# Designing a minibinder against a MaoC dehydratase

A loop methionine, with a proline beside it, was the most distinctive residue of this site on the MaoC domain-containing protein dehydratase from Salinisphaera. Its flexible, nonpolar side chain lay among charged neighbors, facing a helical minibinder of 79 residues.

Target sequence: MIAFDDLMPGQVVVLGPTGASRDEVLAFARAYDPQPFHLSDEAASQTYFGRLSASGWHTGALMLDLLINNPDWPLACRGCHEIRDLRWRAPVYPDDRLSARVTVIDCDVPEAQGAGRVTLDLLLSNQDDATVAQMTAVLAVARRI

Starting binder: SLEEFLEELAREIKKGKTKEEYMRIARKLYDYAVENNVSKDQFMKGLHFVVKEMIKNGVVLDKELSSFHMELKREYLRR

Here is the predicted structure of the unmutated complex.
Amino acid sequence: MIAFDDLMPGQVVVLGPTGASRDEVLAFARAYDPQPFHLSDEAASQTYFGRLSASGWHTGALMLDLLINNPDWPLACRGCHEIRDLRWRAPVYPDDRLSARVTVIDCDVPEAQGAGRVTLDLLLSNQDDATVAQMTAVLAVARRI
Amino acid sequence: SLEEFLEELAREIKKGKTKEEYMRIARKLYDYAVENNVSKDQFMKGLHFVVKEMIKNGVVLDKELSSFHMELKREYLRR
């Protein structure tokens, strides 16, 4: 487990790859973002996306999953206080291979007992090194002492 | 006060831009903290301030600096 006390501002880690299958894209969209261009290639062909694409919110979920469910960076996460500046820069398609460059921006020591606040920048890129999304996450991270 | 000392260190950081200067300045913070019985939390806040100021002024955080930072932090937290 990586605790708050194991982190420092300026650290960089690369996490991934991650992605979503066609079936996963469809399941997420049906449940949470049933816009036509997230539900069929035919509908998407009429749009900027060109073919079936993942909901932006699915991309957001993949980014968070990389942070909290990655065995290579087992962050002792206790929740998320805030997401800032979430931007979708390019479409994400089924079977894209996505990787995040994560930078620790700040480690804010709490005034009281409990988790520390860690501010992280995520830059998500695909297999062609194109930026597809970015966000800033403020996480509660457990302290070692 | 720790706040006044950190302001002094920030002025030094603006003048120095090398790994050696970061290590020297972080060690000065450590020595001040020992001398003045600074709490572990306040020391960590100060150390985080110093590293953020160095990055802002162009110091690259490489493996050596990261190890130095972690070693200094652990040393103080063990007190």
């Amino acid at each position: 487990m990586i605790a708050f006390d194991d982190l420092m501002p300026g650290q960089v880690v690369v996490l991934g790859p991650t992605g979503a299958s066609r079936d996963e894209v469809l399941a997420f969209a049906r449940a949470y973002d049933p816009q036509p261009f997230h539900l069929s290639d035919e509908a998407a062909s009429q749009t900027y996306f060109g073919r079936l694409s993942a909901s932006g919110w699915h991309t957001g979920a993949l980014m968070l999953d990389l942070l909290i469910n990655n065995p290579d960076w087992p962050l002792a996460c206790r929740g998320c206080h805030e997401i800032r500046d979430l931007r979708w820069r390019a479409p994400v398609y089924p079977d894209d291979r996505l990787s995040a460059r994560v930078t620790v921006i700040d480690c804010d020591v709490p005034e009281a007992q409990g988790a520390g606040r860690v501010t992280l920048d995520l830059l998500l890129s695909n297999q062609d090194d194109a930026t597809v999304a970015q966000m800033t996450a403020v996480l509660a991270v457990a302290r070692r002492i | 006060s720790l706040e006044e000392f950190l302001e002094e260190l920030a002025r030094e950081i603006k003048k120095g831009k090398t790994k050696e200067e970061y290590m020297r300045i972080a060690r000065k913070l450590y020595d001040y903290a020992v001398e003045n019985n600074v709490s572990k939390d306040q020391f960590m806040k100060g150390l985080h301030f110093v590293v953020k100021e160095m990055i802002k002024n162009g110091v690259v955080l490489d493996k050596e600096l990261s190890s130095f930072h972690m070693e200094l932090k652990r040393e103080y937290l063990r007190r």

All structures and effects described here came from computing and comparing models, and none was measured.

Binder helix 3 supplied most of the starting interface. Its D41, M44 and K45 rested on target V109, while D41 and K45 formed salt bridges with target R143 and E111, respectively. Binder H48 lay against target P9 and C107 and hydrogen-bonded to the C107 backbone, and binder K52 paired with target D106. The methionine, target M8, was surrounded by binder V51, L61, H69 and M70. From helix 4, binder K73 hydrogen-bonded to the backbone of target D5 and L7.

Each step made one or more substitutions in the reference, meaning the best binder up to that point, and was judged against it.

## Step 1: R27K

For R27K, predicted binding to the target was steady. Position 27 lay in binder helix 2, where neither arginine nor lysine made a lasting target contact. The exchange also preserved the positive charge. The starting binder remained the reference.

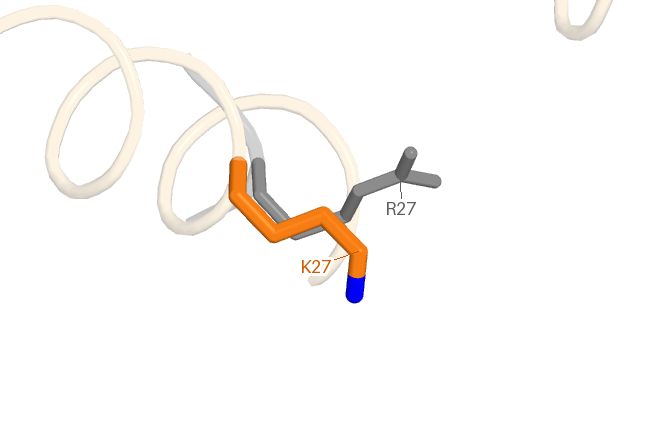
R27K, with no target residue near enough to draw; close-ups show the old side chain in gray, the new one in orange and target residues in blue. Each close-up shows one of several predicted models, with close polar atoms joined by dashes; the text follows the consensus of the predictions, so the two can differ.

## Step 2: K52Y

The takeaway for K52Y was that predicted binding deteriorated sharply. The lysine had lain against target P9 and D106, its positive tip pairing with the aspartate. Tyrosine cannot form that salt bridge, which may explain the loss, but the variant could not be placed reliably on the target. K52 stayed.

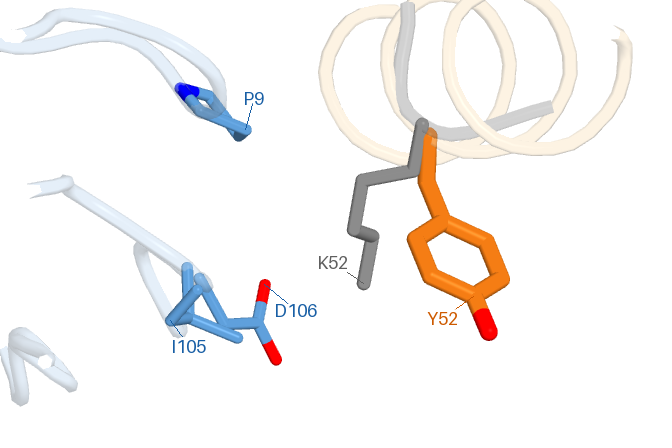
K52Y, laid onto the earlier design's pose, with target P9, I105 and D106.

## Step 3: D41V

D41V, applied to this binder, was predicted to yield a looser complex. Valine kept the contact with target V109 but gave up the salt bridge to target R143. Binder H48 and L77 gained contacts with target F4 and I145, respectively, yet this packing apparently did not repay the lost charge pair. D41 was retained.

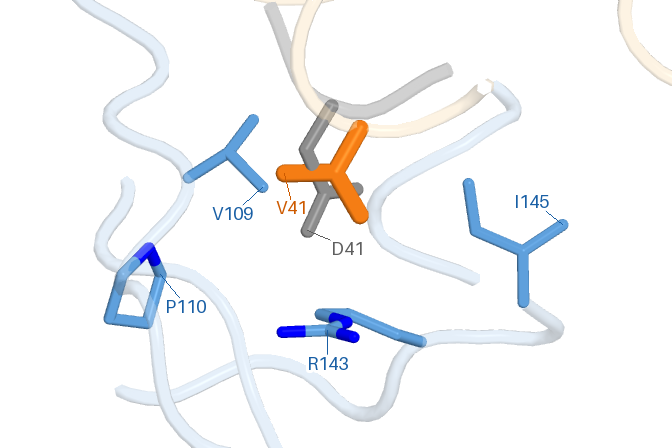
D41V beside target V109, P110, R143 and I145.

## Step 4: V51W

For V51W, computed binding was much lower. The compact valine in helix 3 had fitted against target M8 and P9. With tryptophan, no dependable binding arrangement emerged. Its large double ring probably needed more room than this spot offered, and the substitution was dropped.

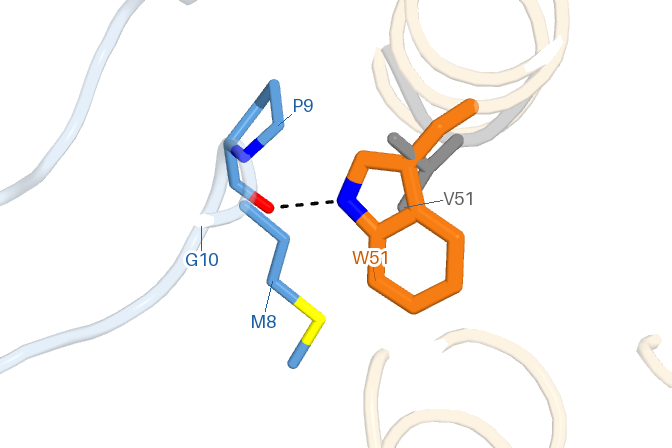
V51W with target M8, P9 and G10.

## Step 5: M44L/V51A/L77M

With M44L/V51A/L77M, modelled binding deteriorated. Leucine rested on target V109 as methionine had, and position 77 in helix 4 made no persistent contact before or after. Alanine, however, only grazed target M8 and P9, and binder K45 lost its salt bridge to target E111. Thinner packing at position 51 was a plausible cause, though the substitutions were not separated. None was kept.

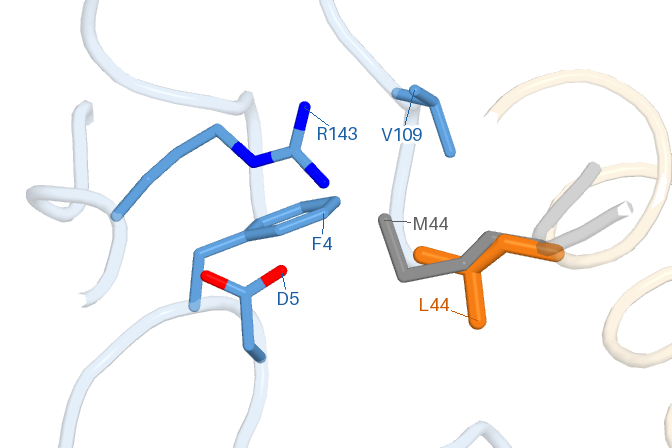
M44L with target F4, D5, V109 and R143.

## Step 6: K45S

K45S yielded a binder predicted to be about equivalent to the reference. Serine hardly reached target V109 and could not form the lysine's salt bridge with target E111. That pair evidently contributed little, perhaps because water competes well for exposed charges. The reference did not change.

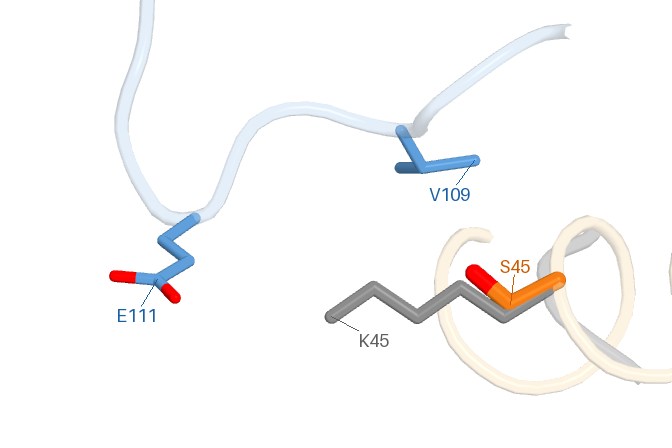
K45S near target V109 and E111.

## Step 7: D41E/M44K/L77I

For D41E/M44K/L77I, predicted binding was far lower. The binder adopted a different pose, in which the new K44 paired with target D108 instead of resting on V109. Binder E41 kept neither of the aspartate's contacts, with target V109 and R143, and I77 made no regular contact. The new salt bridge thus came with a rearranged interface, for which no single substitution could be blamed. All three were discarded.

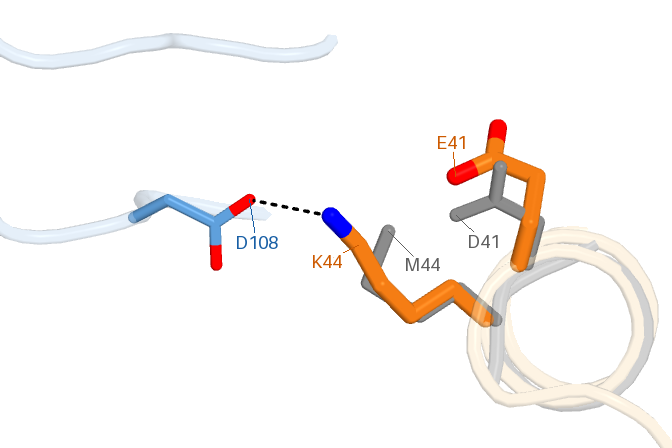
M44K and D41E with target D108, the old binder laid onto the new pose.

## Step 8: K45V

The takeaway for K45V was that computed binding held steady. Valine maintained packing on target V109 without the salt bridge to E111, while binder M44 slipped off V109. Together with step 6, this suggested that position 45 needed neither charge nor length. The reference kept its lysine.

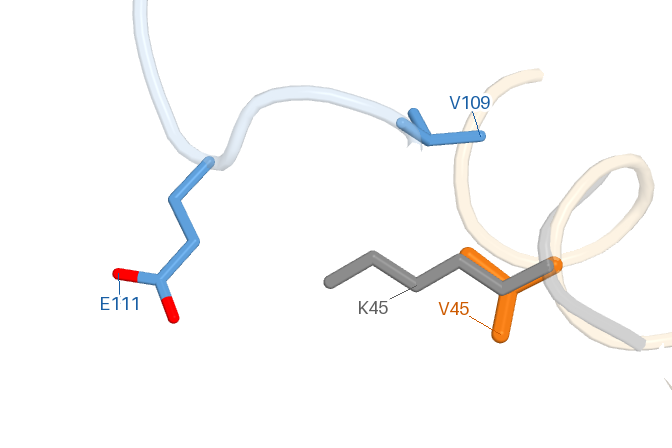
K45V beside target V109 and E111.

## Step 9: K45R/H48M/L61D

K45R/H48M/L61D was predicted to yield a looser binder. Arginine exchanged the salt bridge to target E111 for hydrogen bonds to the backbone of V109 and P110. Methionine touched target M8, P9 and C107 but lacked the histidine's backbone hydrogen bond. In the binder loop, aspartate abandoned the leucine's contacts with target M8 and G10. Either of those last two losses could have outweighed the gains, which included binder I55 settling on target P9. The set was not adopted.

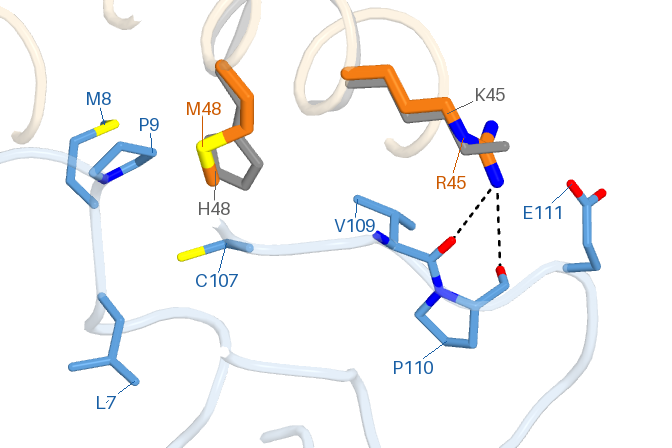
H48M and K45R with target L7, M8, P9, C107, V109, P110 and E111.

## Step 10: I13V

For I13V, predicted binding was higher. Neither side chain at this helix 1 position had a stable target contact. Elsewhere, binder K73 gained packing on target D5 and binder M44 lost it on target V109. These shifts did not clearly explain the gain, although removing a methyl group may have adjusted how the helices sat together. I13V entered the reference.

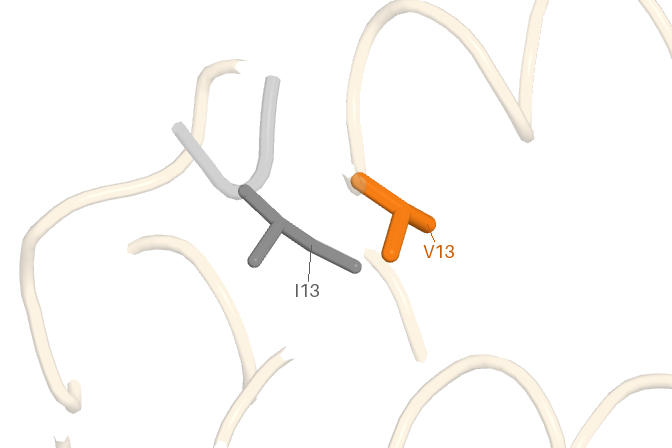
I13V, with no target residue close enough to be drawn.

## Step 11: K45A/I55V/M70A

With K45A/I55V/M70A, modelled binding deteriorated greatly. All three side chains became smaller. Binder A45 lost the salt bridge to target E111 and only brushed V109, although binder M44 returned to that valine. V55 lost the isoleucine's faint contact with target P9 and G10. A70 scarcely reached target M8, whereas methionine had covered both D6 and M8. Since position 45 had tolerated serine, the other two substitutions were likelier causes. None was retained.

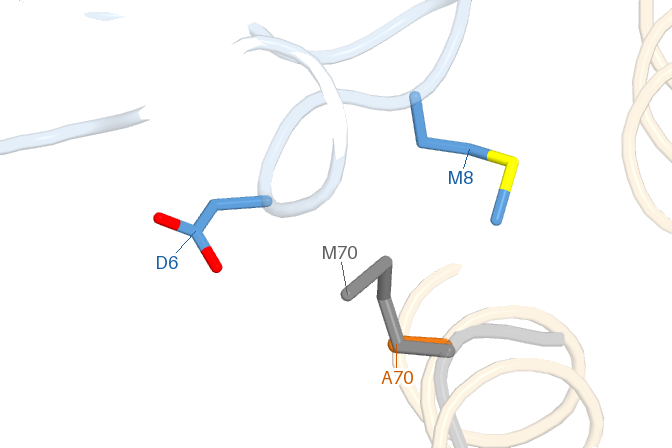
M70A with target D6 and M8.

## Step 12: I55T

I55T yielded a much looser binder in the prediction. The isoleucine in helix 3 had only skimmed target P9 and G10, and the smaller, polar threonine lost even that. Contacts also shifted around target M8: binder L61 and H69 gained packing there, while L47 and K73 lost it, and K73 also stopped packing on target D5. So large an effect suggested that I55 helped support the surrounding interface. It stayed in place.

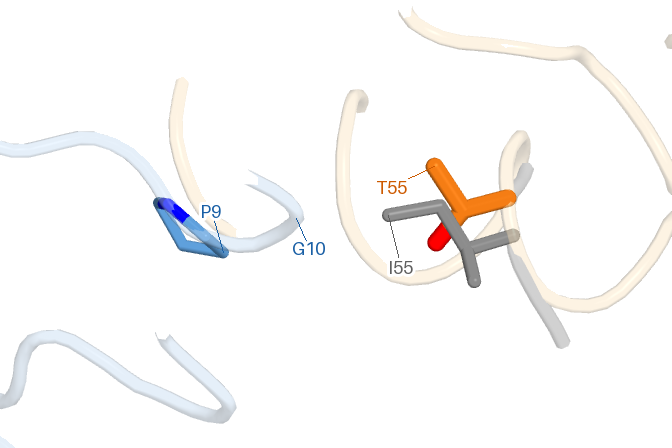
I55T near target P9 and G10.

## Step 13: L47F

For L47F, computed binding was higher. The phenylalanine in helix 3 actually touched target M8 less than leucine had. However, binder M44 gained packing on target F4 and V109, and binder I55 on target P9, while binder K73 lost packing on target D5 and M8. The ring may have helped indirectly by reseating helix 3. L47F joined I13V in the reference.

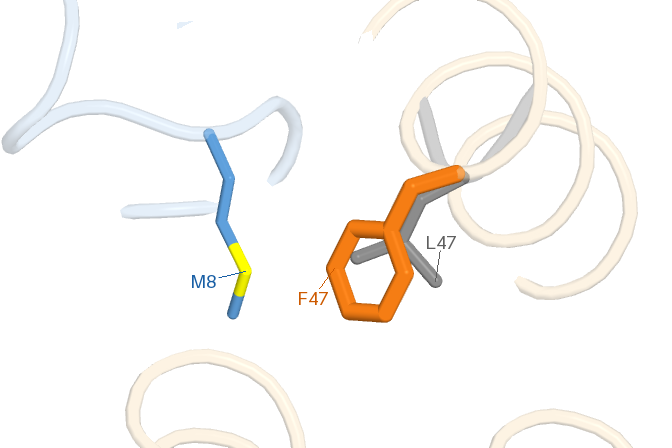
L47F beside target M8.

## Step 14: K45E/K52E/I55L

The takeaway for K45E/K52E/I55L was a steep fall in predicted binding. The two lysines had paired with target E111 and D106, and the isoleucine had rested on target P9. No trustworthy pose was obtained for the variant. Glutamates facing those acidic residues would be expected to repel them, though a contribution from the differently branched leucine could not be excluded. The reference stood.

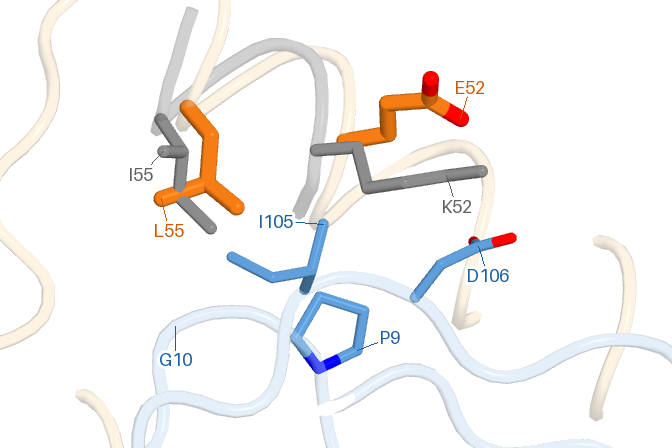
K52E and I55L with target P9, G10, I105 and D106.

## Step 15: H48Y

H48Y was predicted to yield a looser binder. Tyrosine reached more of the target, adding F4, M8 and V109 to P9 and C107, but its hydrogen bond went to the backbone of L7 instead of C107. Binder F47 gained packing on target M8, and binder M44 lost it on target V109. The histidine's size and particular hydrogen bond seemed to matter more than broad coverage, consistent with step 9. H48 was kept.

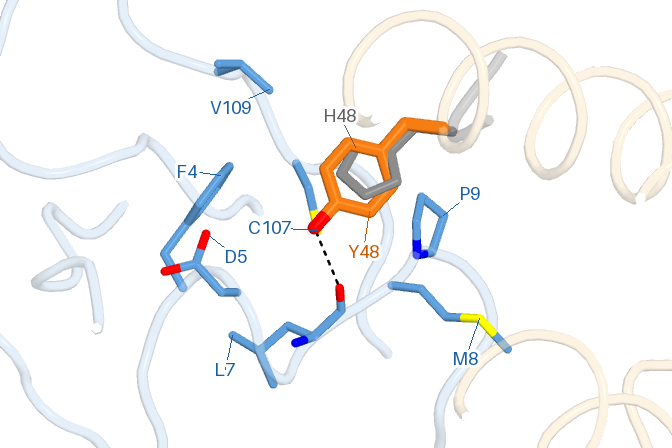
H48Y among target F4, D5, L7, M8, P9, C107 and V109.

## Step 16: M44Q/V59L/L61Y

For M44Q/V59L/L61Y, modelled binding was higher. Glutamine gave up the methionine's contact with target F4 but stayed on V109, and its amide hydrogen-bonded to target D5. In the binder loop, position 59 remained without a regular contact, while Y61 covered target M8 and G10, where leucine had by then reached only G10. Binder F47 also settled onto M8. Both the hydrogen bond and the fuller packing could have helped, and all three substitutions entered the reference together.

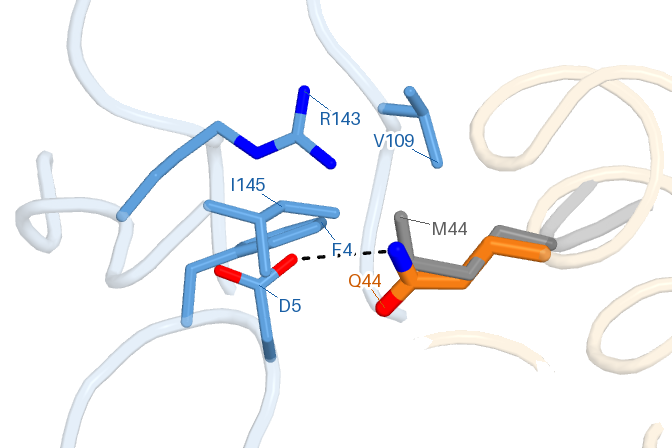
M44Q with target F4, D5, V109, R143 and I145.

## Step 17: K40R

With K40R, predicted binding held steady. Arginine in helix 3 lay against target I145, which lysine had only grazed. This added contact at the edge of the site brought no clear benefit, so K40 remained.

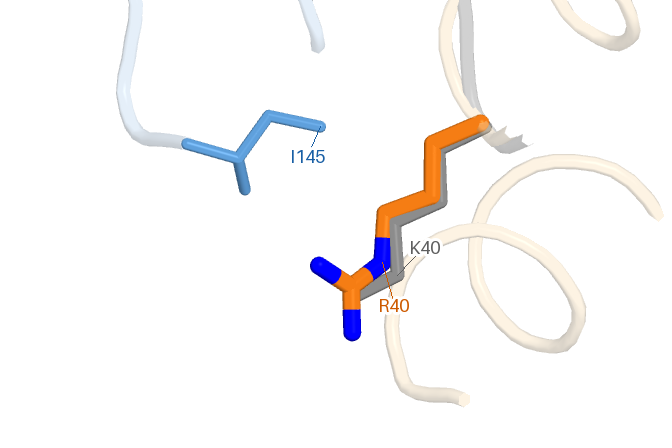
K40R beside target I145.

## Step 18: K45V/H48R/K52R

K45V/H48R/K52R yielded a far looser binder in the prediction. The original residues had supplied salt bridges to target E111 and D106 and the hydrogen bond to the C107 backbone, and the variant had no reliable placement. K45V alone had been tolerated earlier, which pointed toward one or both arginines. Their bulky tips may have fitted poorly around target P9, even with the charge at position 52 preserved. The set was rejected.

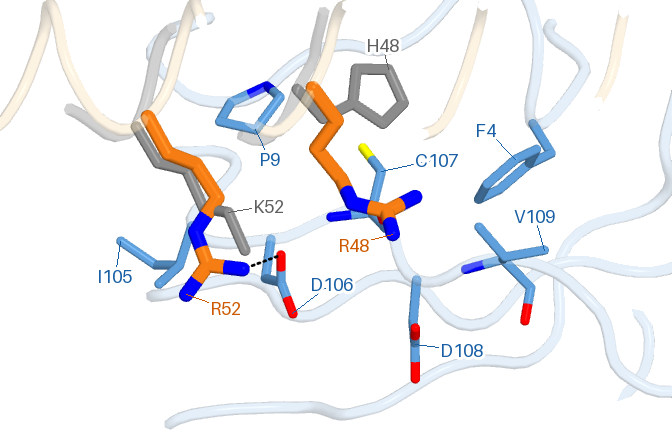
H48R and K52R with target F4, P9, I105, D106, C107, D108 and V109.

## The resulting design

The best design was the one from step 16, carrying I13V/M44Q/L47F/V59L/L61Y. Its interface was modelled with confidence, and its predicted binding was far better than that of the starting binder.

Final binder: SLEEFLEELAREVKKGKTKEEYMRIARKLYDYAVENNVSKDQFQKGFHFVVKEMIKNGLVYDKELSSFHMELKREYLRR

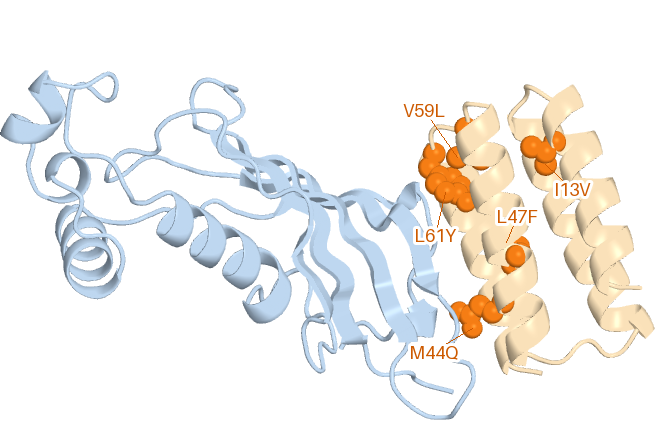
The whole final complex, with the target in pale blue, the binder in pale orange and side chains that differ from the start as orange spheres.

## What the target wanted

The predictions favored a close, largely nonpolar fit around target M8 and P9. Binder V51 and I55 supplied aliphatic packing, with F47, Y61, H69 and M70 completing the surroundings of M8. Tryptophan at position 51 and threonine at 55 were strongly disfavored. Combinations that shrank position 51 or 70, or put aspartate at 61, also fared poorly.

Around that center, the predictions favored specific polar partners on the binder: aspartate at 41 for target R143, histidine at 48 for the target C107 backbone, and lysine at 52 for target D106. Every variant that replaced one of these was predicted to bind less well. Glutamine at 44 suited target D5 and V109, although it was tested only in combination, and binder K73, never varied, held the target backbone at D5 and L7.

Binder positions 27, 40 and 45 tolerated the single substitutions tried, while the gains from I13V and L47F suggested that residues with little direct contact could still shape the fit. Overall, the predictions favored building up packing near target M8 while avoiding bulky replacements at binder positions 48, 51 and 52 and negative charges facing the target's acidic residues.